# A nanobody on the helical face of a winged helix domain

The surface covered by the binder was mostly helical, with hydrophobic side chains lying among acidic and polar ones. It belonged to a bacterial winged helix-turn-helix domain-containing protein, and the binder was a nanobody.

Target sequence: MKSKLEMQDRIIESAGMIYNYLSDKGEVTLNKMSKDLDLEQNMISMGLGWLSREDKLSYTRKPKSVTVKLV

Starting nanobody: QVQLVESGGGLVQAGGSLRLSCAASGFTSSFQIMGWYRQAPGKEREFVAAIFVGADLTYYADSVKGRFTISRDNAKNTVYLQMNSLKPEDTAVYYCAVGTGFRFRSSSGYNYWGQGTQVTVSS

Folding the sequences together gives this model.
Amino acid sequence: MKSKLEMQDRIIESAGMIYNYLSDKGEVTLNKMSKDLDLEQNMISMGLGWLSREDKLSYTRKPKSVTVKLV
Amino acid sequence: QVQLVESGGGLVQAGGSLRLSCAASGFTSSFQIMGWYRQAPGKEREFVAAIFVGADLTYYADSVKGRFTISRDNAKNTVYLQMNSLKPEDTAVYYCAVGTGFRFRSSSGYNYWGQGTQVTVSS
């Protein structure tokens, strides 16, 4: 069977990487997450969207940043 | 040394159900994905289902979606495959696999494999 990467597969993989990252790091800024993960910014955004739909994330708005952590 | 042991295979009539188990032992590090693959005689090994450890996010091959359910028991380090509405084309050796990365659809994403358990679905 020929295997190929689909956009949904990439989003799911990105969600897994983000979840694992937050499990290790706790609460981080979106900027720090973007610097630490070897993912394109749109993949990070879509992966965060996937996890948010699954009720896995908590966001906190601060004066000059947004932080995120696992629920 | 990591070992994966599948169980729960057997012979079942079409329309029936089986539950496969995969017990993992010898871990010194965390796995990121656990999955099931199958190989029918004369065919290449194919993806069936995967679960992301921690998040419990699941993904299925189209051919089994709605009929098969992957789950895990974190306390026992065990992954399961509930197979319902079985069809003769589900006949295969089913393999458990675990990986340390996040590439779940390709067999190259998995570092350790079990020996397999035979599932035979008769009409």
């Amino acid at each position: 069977m020929k295997s190929k990467l689909e956009m949904q597969d990439r989003i799911i993989e990105s969600a897994g990487m983000i979840y694992n990252y937050l499990s290790d790091k706790g609460e981080v800024t979106l900027n720090k997450m973007s610097k630490d993960l070897d993912l394109e910014q749109n993949m990070i955004s879509m992966g965060l969207g996937w996890l948010s739909r699954e009720d896995k994330l908590s966001y906190t708005r601060k004066p000059k940043s947004v932080t995120v952590k696992l629920v | 040394q990591v070992q994966l042991v599948e169980s729960g295979g057997g012979l079942v009539q079409a329309g029936g159900s089986l539950r496969l188990s995969c017990a993992a032992s010898g871990f010194t590090s965390s796995f990121q994905i656990m999955g099931w693959y199958r190989q029918a005689p004369g065919k290449e090994r194919e993806f069936v289902a995967a679960i992301f450890v921690g998040a419990d996010l699941t993904y299925y091959a189209d051919s089994v979606k709605g009929r098969f359910t992957i789950s895990r028991d974190n306390a026992k380090n065990t992954v399961y495959l509930q197979m319902n509405s079985l069809k003769p084309e589900d006949t295969a050796v089913y393999y458990c696999a675990v990986g340390t990365g996040f590439r779940f659809r390709s067999s190259s994403g998995y570092n350790y494999w079990g020996q397999g358990t035979q599932v035979t679905v008769s009409s």

Residues are numbered sequentially along each chain, without an antibody numbering scheme. The site ran from target D9 to S23 and took in W50, L51, E54 and the loop residue K56. All structures and binding effects described here were computed, not measured. Each step made two swaps in the reference, the best design up to that point, so neither swap could be judged alone.

## The phenylalanines and their neighbors

Step 1 changed Q to T's larger aromatic counterpart, Y, at position 32 and F to L at position 104. Binder Q32 had hydrogen-bonded to target N20, and F104 had rested on target D9, I12 and E13. The pair seemed, in the prediction, strongly unfavorable to binding. No reliable pose emerged; a lost amide and a smaller packing surface were both plausible causes.

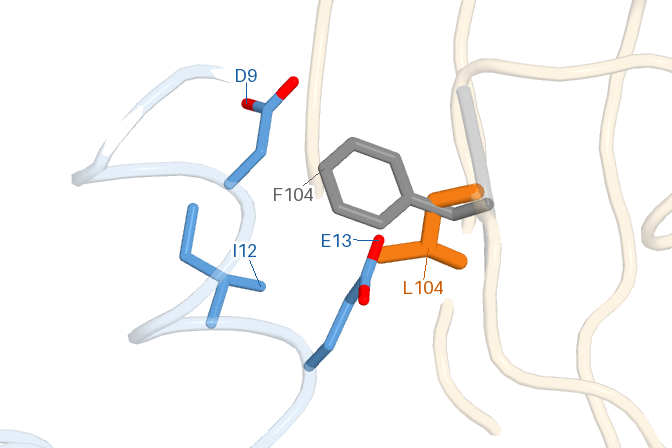
F to L at 104, overlaid on the earlier pose near target D9, I12 and E13, with the old side chain gray, the new one orange and target residues blue. Each close-up shows one of several predicted models, with close polar atoms joined by dashes; a bond that most other predictions lack is treated as absent in the text.

Step 2 swapped F to Y at position 52 and R to F at position 103. Binder F52 had lain against target I12 and G16, while R103 only grazed target E13. The variant was predicted to be a much weaker binder. Its placement was uncertain, but an added hydroxyl may have been hard to accommodate over a nonpolar patch.

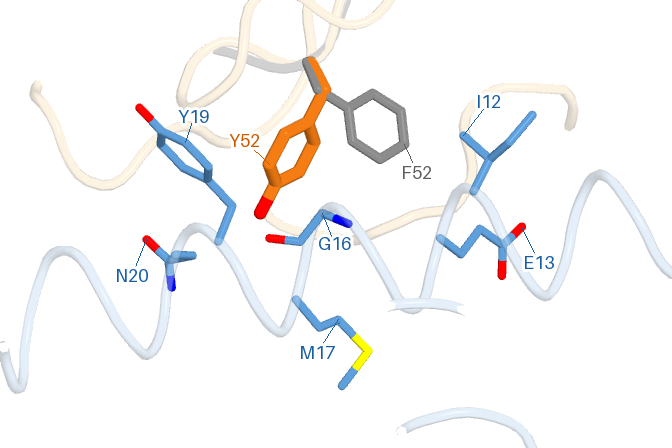
F to Y at 52, overlaid on the earlier pose near target I12, G16 and Y19.

Step 3 changed F to W at position 52 and F to L at position 102. These binder rings had covered target I12 and G16, and target E13, G16, M17 and N20, respectively. The predicted result was, in a word, worse, and greatly so. No dependable pose was found. Glycine leaves a shallow hollow on a helix, and both phenylalanines may have fitted it closely.

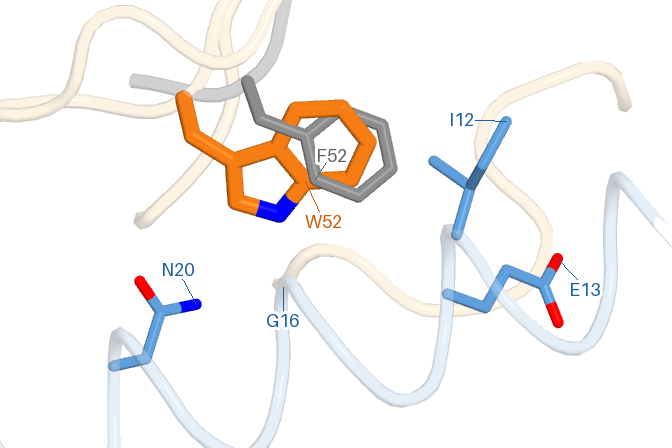
F to W at 52, with target I12, E13, G16 and N20.

Step 4 swapped F to N at position 102, which had spanned target E13 to N20, and R to K at position 105, which had formed a salt bridge with target D9. Binding was expected to fall sharply. The geometry was unresolved. Lysine kept the charge, but asparagine probably could not replace a broad nonpolar ring.

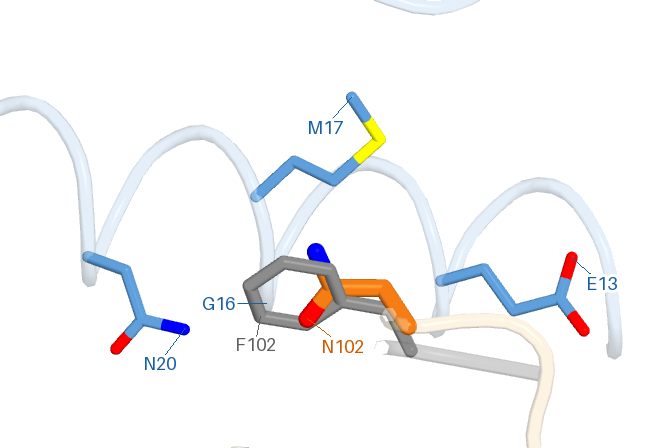
F to N at 102, with target E13, G16, M17 and N20.

Step 5 combined F to N at position 102 with F to Y at position 104, altering the rings that flanked target E13. With both in place, predicted binding was much weaker, and no convincing pose remained. Asparagine, shared with the previous step, was the likelier suspect.

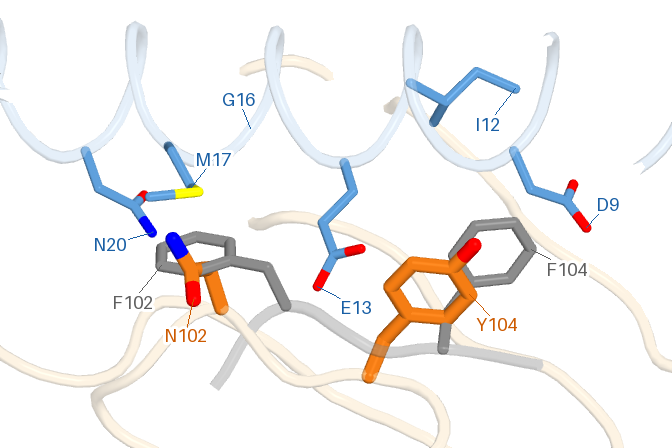
F to N at 102 and F to Y at 104, with target D9, I12, G16 and M17.

## CDR2 and the polar contacts

Step 6 changed L to V at position 57 and Y to N at position 59. Binder L57 had leaned on target E54, while Y59 touched target I12 and hydrogen-bonded to D9. The swaps greatly decreased predicted affinity. Contacts could not be assigned, though both shorter side chains may have fallen short of the target.

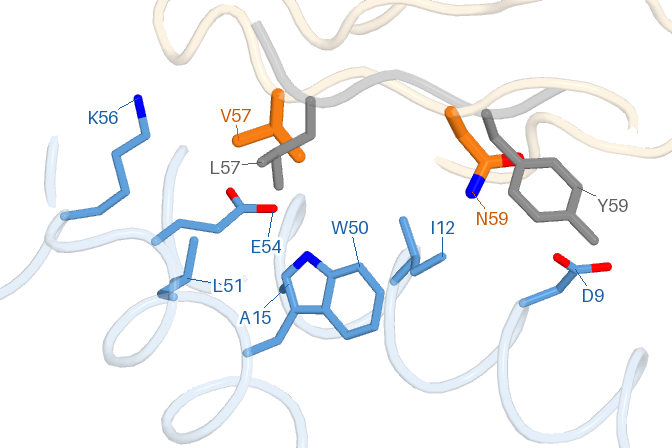
L to V at 57 and Y to N at 59, with target D9, I12, W50 and E54.

Step 7 swapped F to T at position 102, beside target G16 and M17, and R to W at position 105, the partner of target D9. The combination appeared unfavorable to modelled binding. The pose was doubtful; removing both a ring and a complementary charge offered a possible explanation.

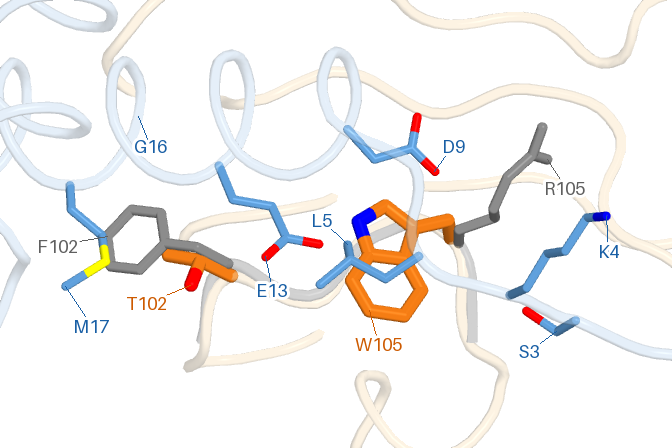
F to T at 102 and R to W at 105, overlaid on the earlier pose near target D9, E13 and M17.

Step 8 changed G to S at position 54 and L to I at position 57. The backbone of binder G54 had hydrogen-bonded to target Y19, and L57 had met target E54. This variant was computed to be a weaker binder, without a trustworthy pose. Isoleucine, like valine, branches near the backbone, which may have suited position 57 poorly.

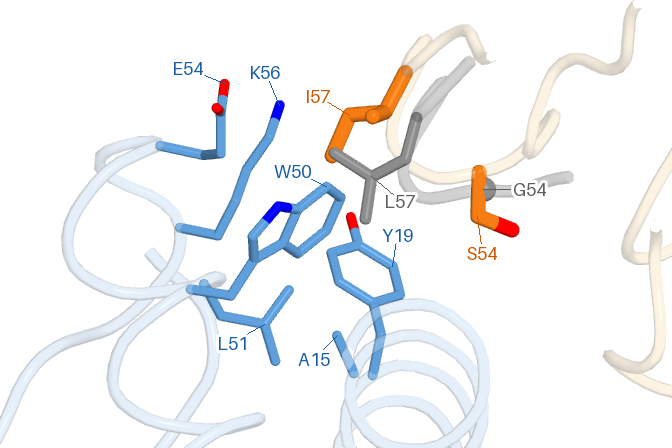
L to I at 57 and G to S at 54, with target Y19, L51 and E54.

Step 9 swapped A to K at position 55 and F to Y at position 102. Binder A55 had nestled against target Y19, its backbone hydrogen-bonded to target K56, while F102 covered target G16 and M17. The prediction could be summed up as far worse. No clear pose resulted, but a lysine near target K56 could have brought crowding and repulsion.

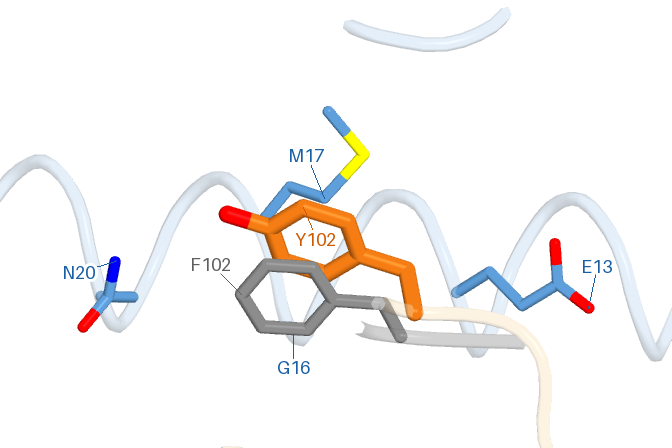
F to Y at 102, overlaid on the earlier pose near target E13, G16, M17 and N20.

Step 10 changed Q to T at position 32 and R to Q at position 105, the binder's polar links to target N20 and D9. Binding was expected to drop steeply. The arrangement was uncertain, but threonine had less reach, and neutral glutamine could not form a salt bridge.

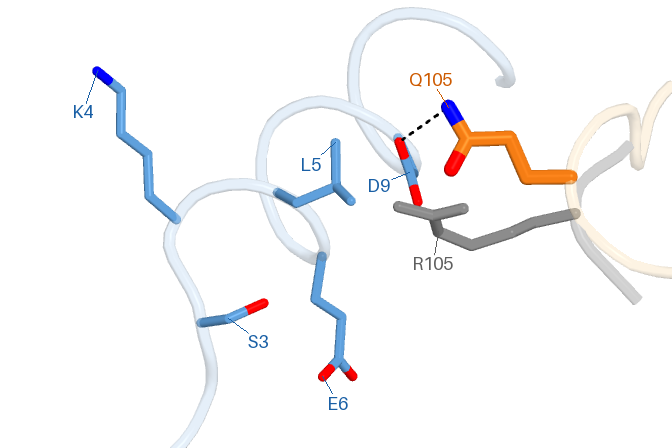
R to Q at 105, with target L5, E6 and D9.

## Around target I12, Y19 and L51

Step 11 swapped L to F at position 57, next to target E54, and Y to M at position 59, next to target D9 and I12. The modelled binding was much weaker than the reference's, with no credible pose. Methionine lacked the hydrogen-bonding hydroxyl, and a rigid ring at 57 may have fitted badly.

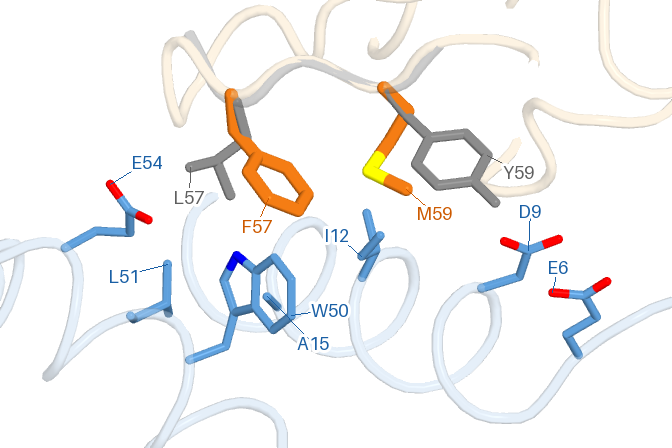
L to F at 57 and Y to M at 59, overlaid on the earlier pose near target D9, I12, W50 and E54.

Step 12 changed A to L at position 55, against target Y19 and K56, and F to L at position 104, against target D9, I12 and E13. The changes cut predicted affinity severely and left the pose undetermined. Position 55 may have lacked room for leucine, while 104 may have needed a ring.

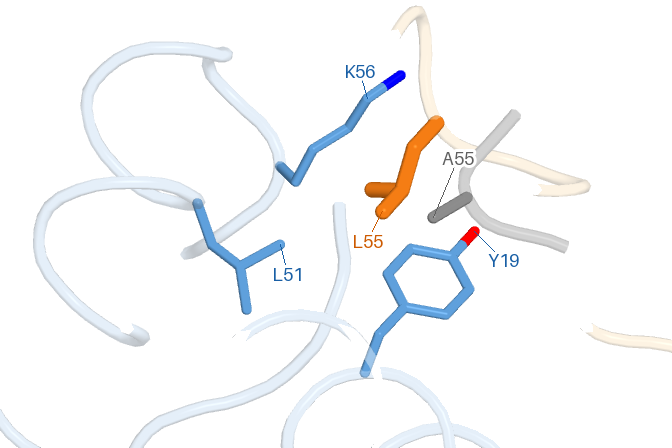
A to L at 55, with target Y19, L51 and K56.

Step 13 swapped L to M at position 57, which had touched target E54, and F to Y at position 104, which had touched target D9, I12 and E13. The pair seemed highly favorable to predicted binding, and the variant became the reference. Binder M57 lay against target L51, while Y104 rested on target D9 and I12 and added a hydrogen bond to D9. Flexible methionine probably reached a better hydrophobic partner, and tyrosine offered the aspartate a donor without giving up the ring. Its presence in step 5 suggested that tyrosine could not compensate for asparagine at 102.

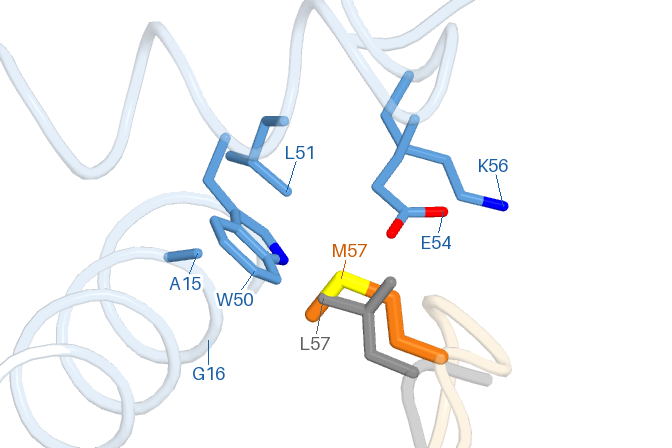
L to M at 57, with target A15, W50, L51 and E54.

## The surface near target N20

Step 14 changed Q to N at position 32 and F to Y at position 102, both in contact with target N20. The variant was predicted to be a much weaker binder than the new reference. Binder N32 only brushed target N20, whereas Y102 kept the ring's contacts and gained a hydrogen bond to N20. The shorter amide may have been costly, though the contacts did not fully explain so large a loss.

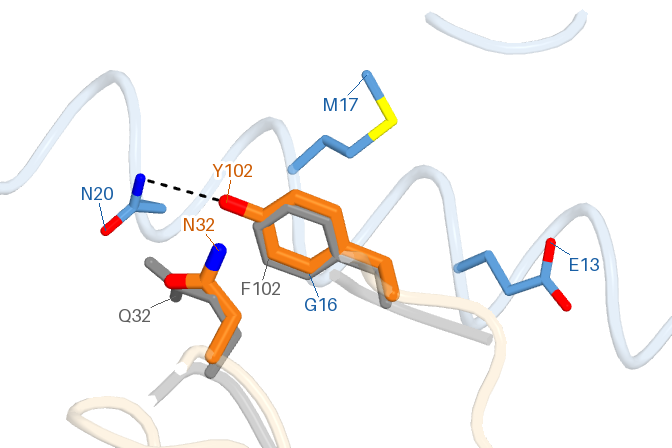
F to Y at 102 and Q to N at 32, with target E13, G16, M17 and N20.

Step 15 swapped F to H at position 102, over target G16 and M17, and Y to E at position 104, the hydrogen-bond donor to target D9. In short, the prediction was far worse. No pose was well supported. Glutamate near the target's acidic D9 and E13 was probably repelled, and histidine made the other ring more polar.

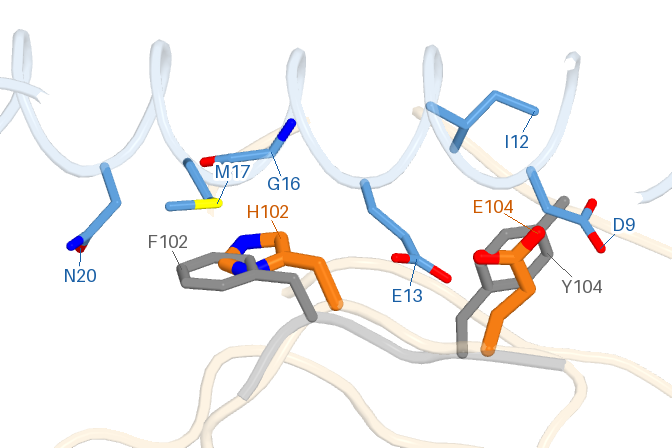
F to H at 102 and Y to E at 104, overlaid on the earlier pose near target D9, E13 and M17.

Step 16 changed G to K at position 54, whose backbone had bonded to target Y19, and R to K at position 103, which by now rested on target E13. Binding was expected to increase, and this variant became the reference. Binder K54 lay along target Y19 and hydrogen-bonded to N20, while K103 stayed against target E13. Lysine at 54 plausibly supplied reach that glycine and serine lacked, although the swap at 103 may also have contributed.

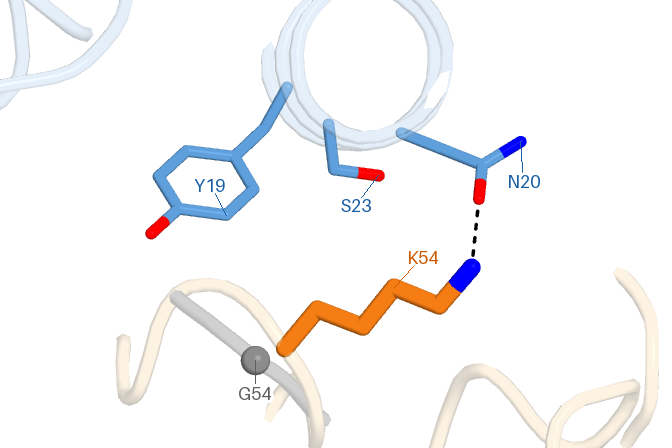
G to K at 54, with target Y19, N20 and S23.

Step 17 swapped Y to R at position 59 and F to M at position 102. In this reference, binder Y59 touched target I12 and W50 and hydrogen-bonded to W50, while F102 still spanned target E13 to N20. With these swaps, predicted binding was much weaker. Binder R59 kept target I12 and bonded to Q8 but left W50, and M102 no longer reached target N20. Binder M57 gained target I12 and A15, but K54 lost its bond to target N20 and K103 its contact with target E13. Removing two rings apparently unsettled the wider interface.

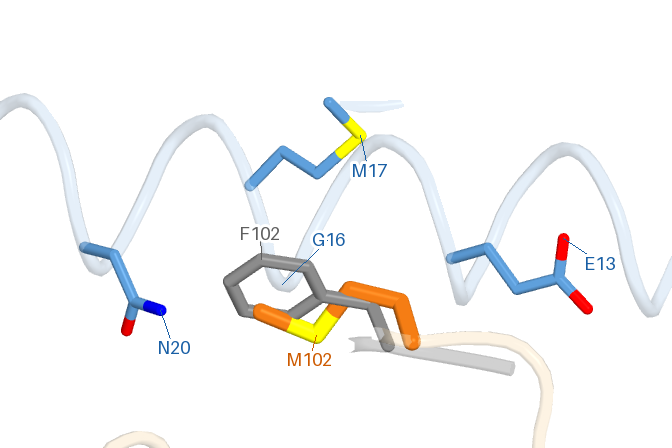
F to M at 102, with target E13, G16, M17 and N20.

## The interface as a whole

The best design came from step 16 and carried M57, Y104, K54 and K103. Its interface was modelled with confidence, and it was predicted to bind far better than the starting nanobody.

Final sequence: QVQLVESGGGLVQAGGSLRLSCAASGFTSSFQIMGWYRQAPGKEREFVAAIFVKADMTYYADSVKGRFTISRDNAKNTVYLQMNSLKPEDTAVYYCAVGTGFKYRSSSGYNYWGQGTQVTVSS

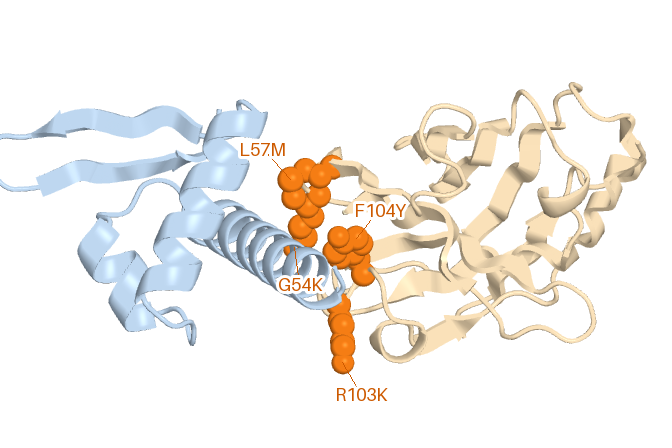
The final complex, with the target pale blue, the binder pale orange and side chains that differ from the start as orange spheres.

The predictions favored an aromatic core: binder F52 and F102 over target G16, Y59 against target I12 and W50, and Y104 donating a hydrogen bond to target D9. Around it they favored long, flexible side chains, with binder M57 reaching target L51, K54 and Q32 reaching target N20, K103 beside target E13, and R105 pairing with target D9. A small A55 suited the space by target Y19 and K56.

Because every swap was paired, the cautions were inferences. The predictions argued against replacing F52, Y59, F102 or R105, shortening Q32, enlarging A55, putting valine, isoleucine or phenylalanine at 57, and placing leucine or an acid at 104.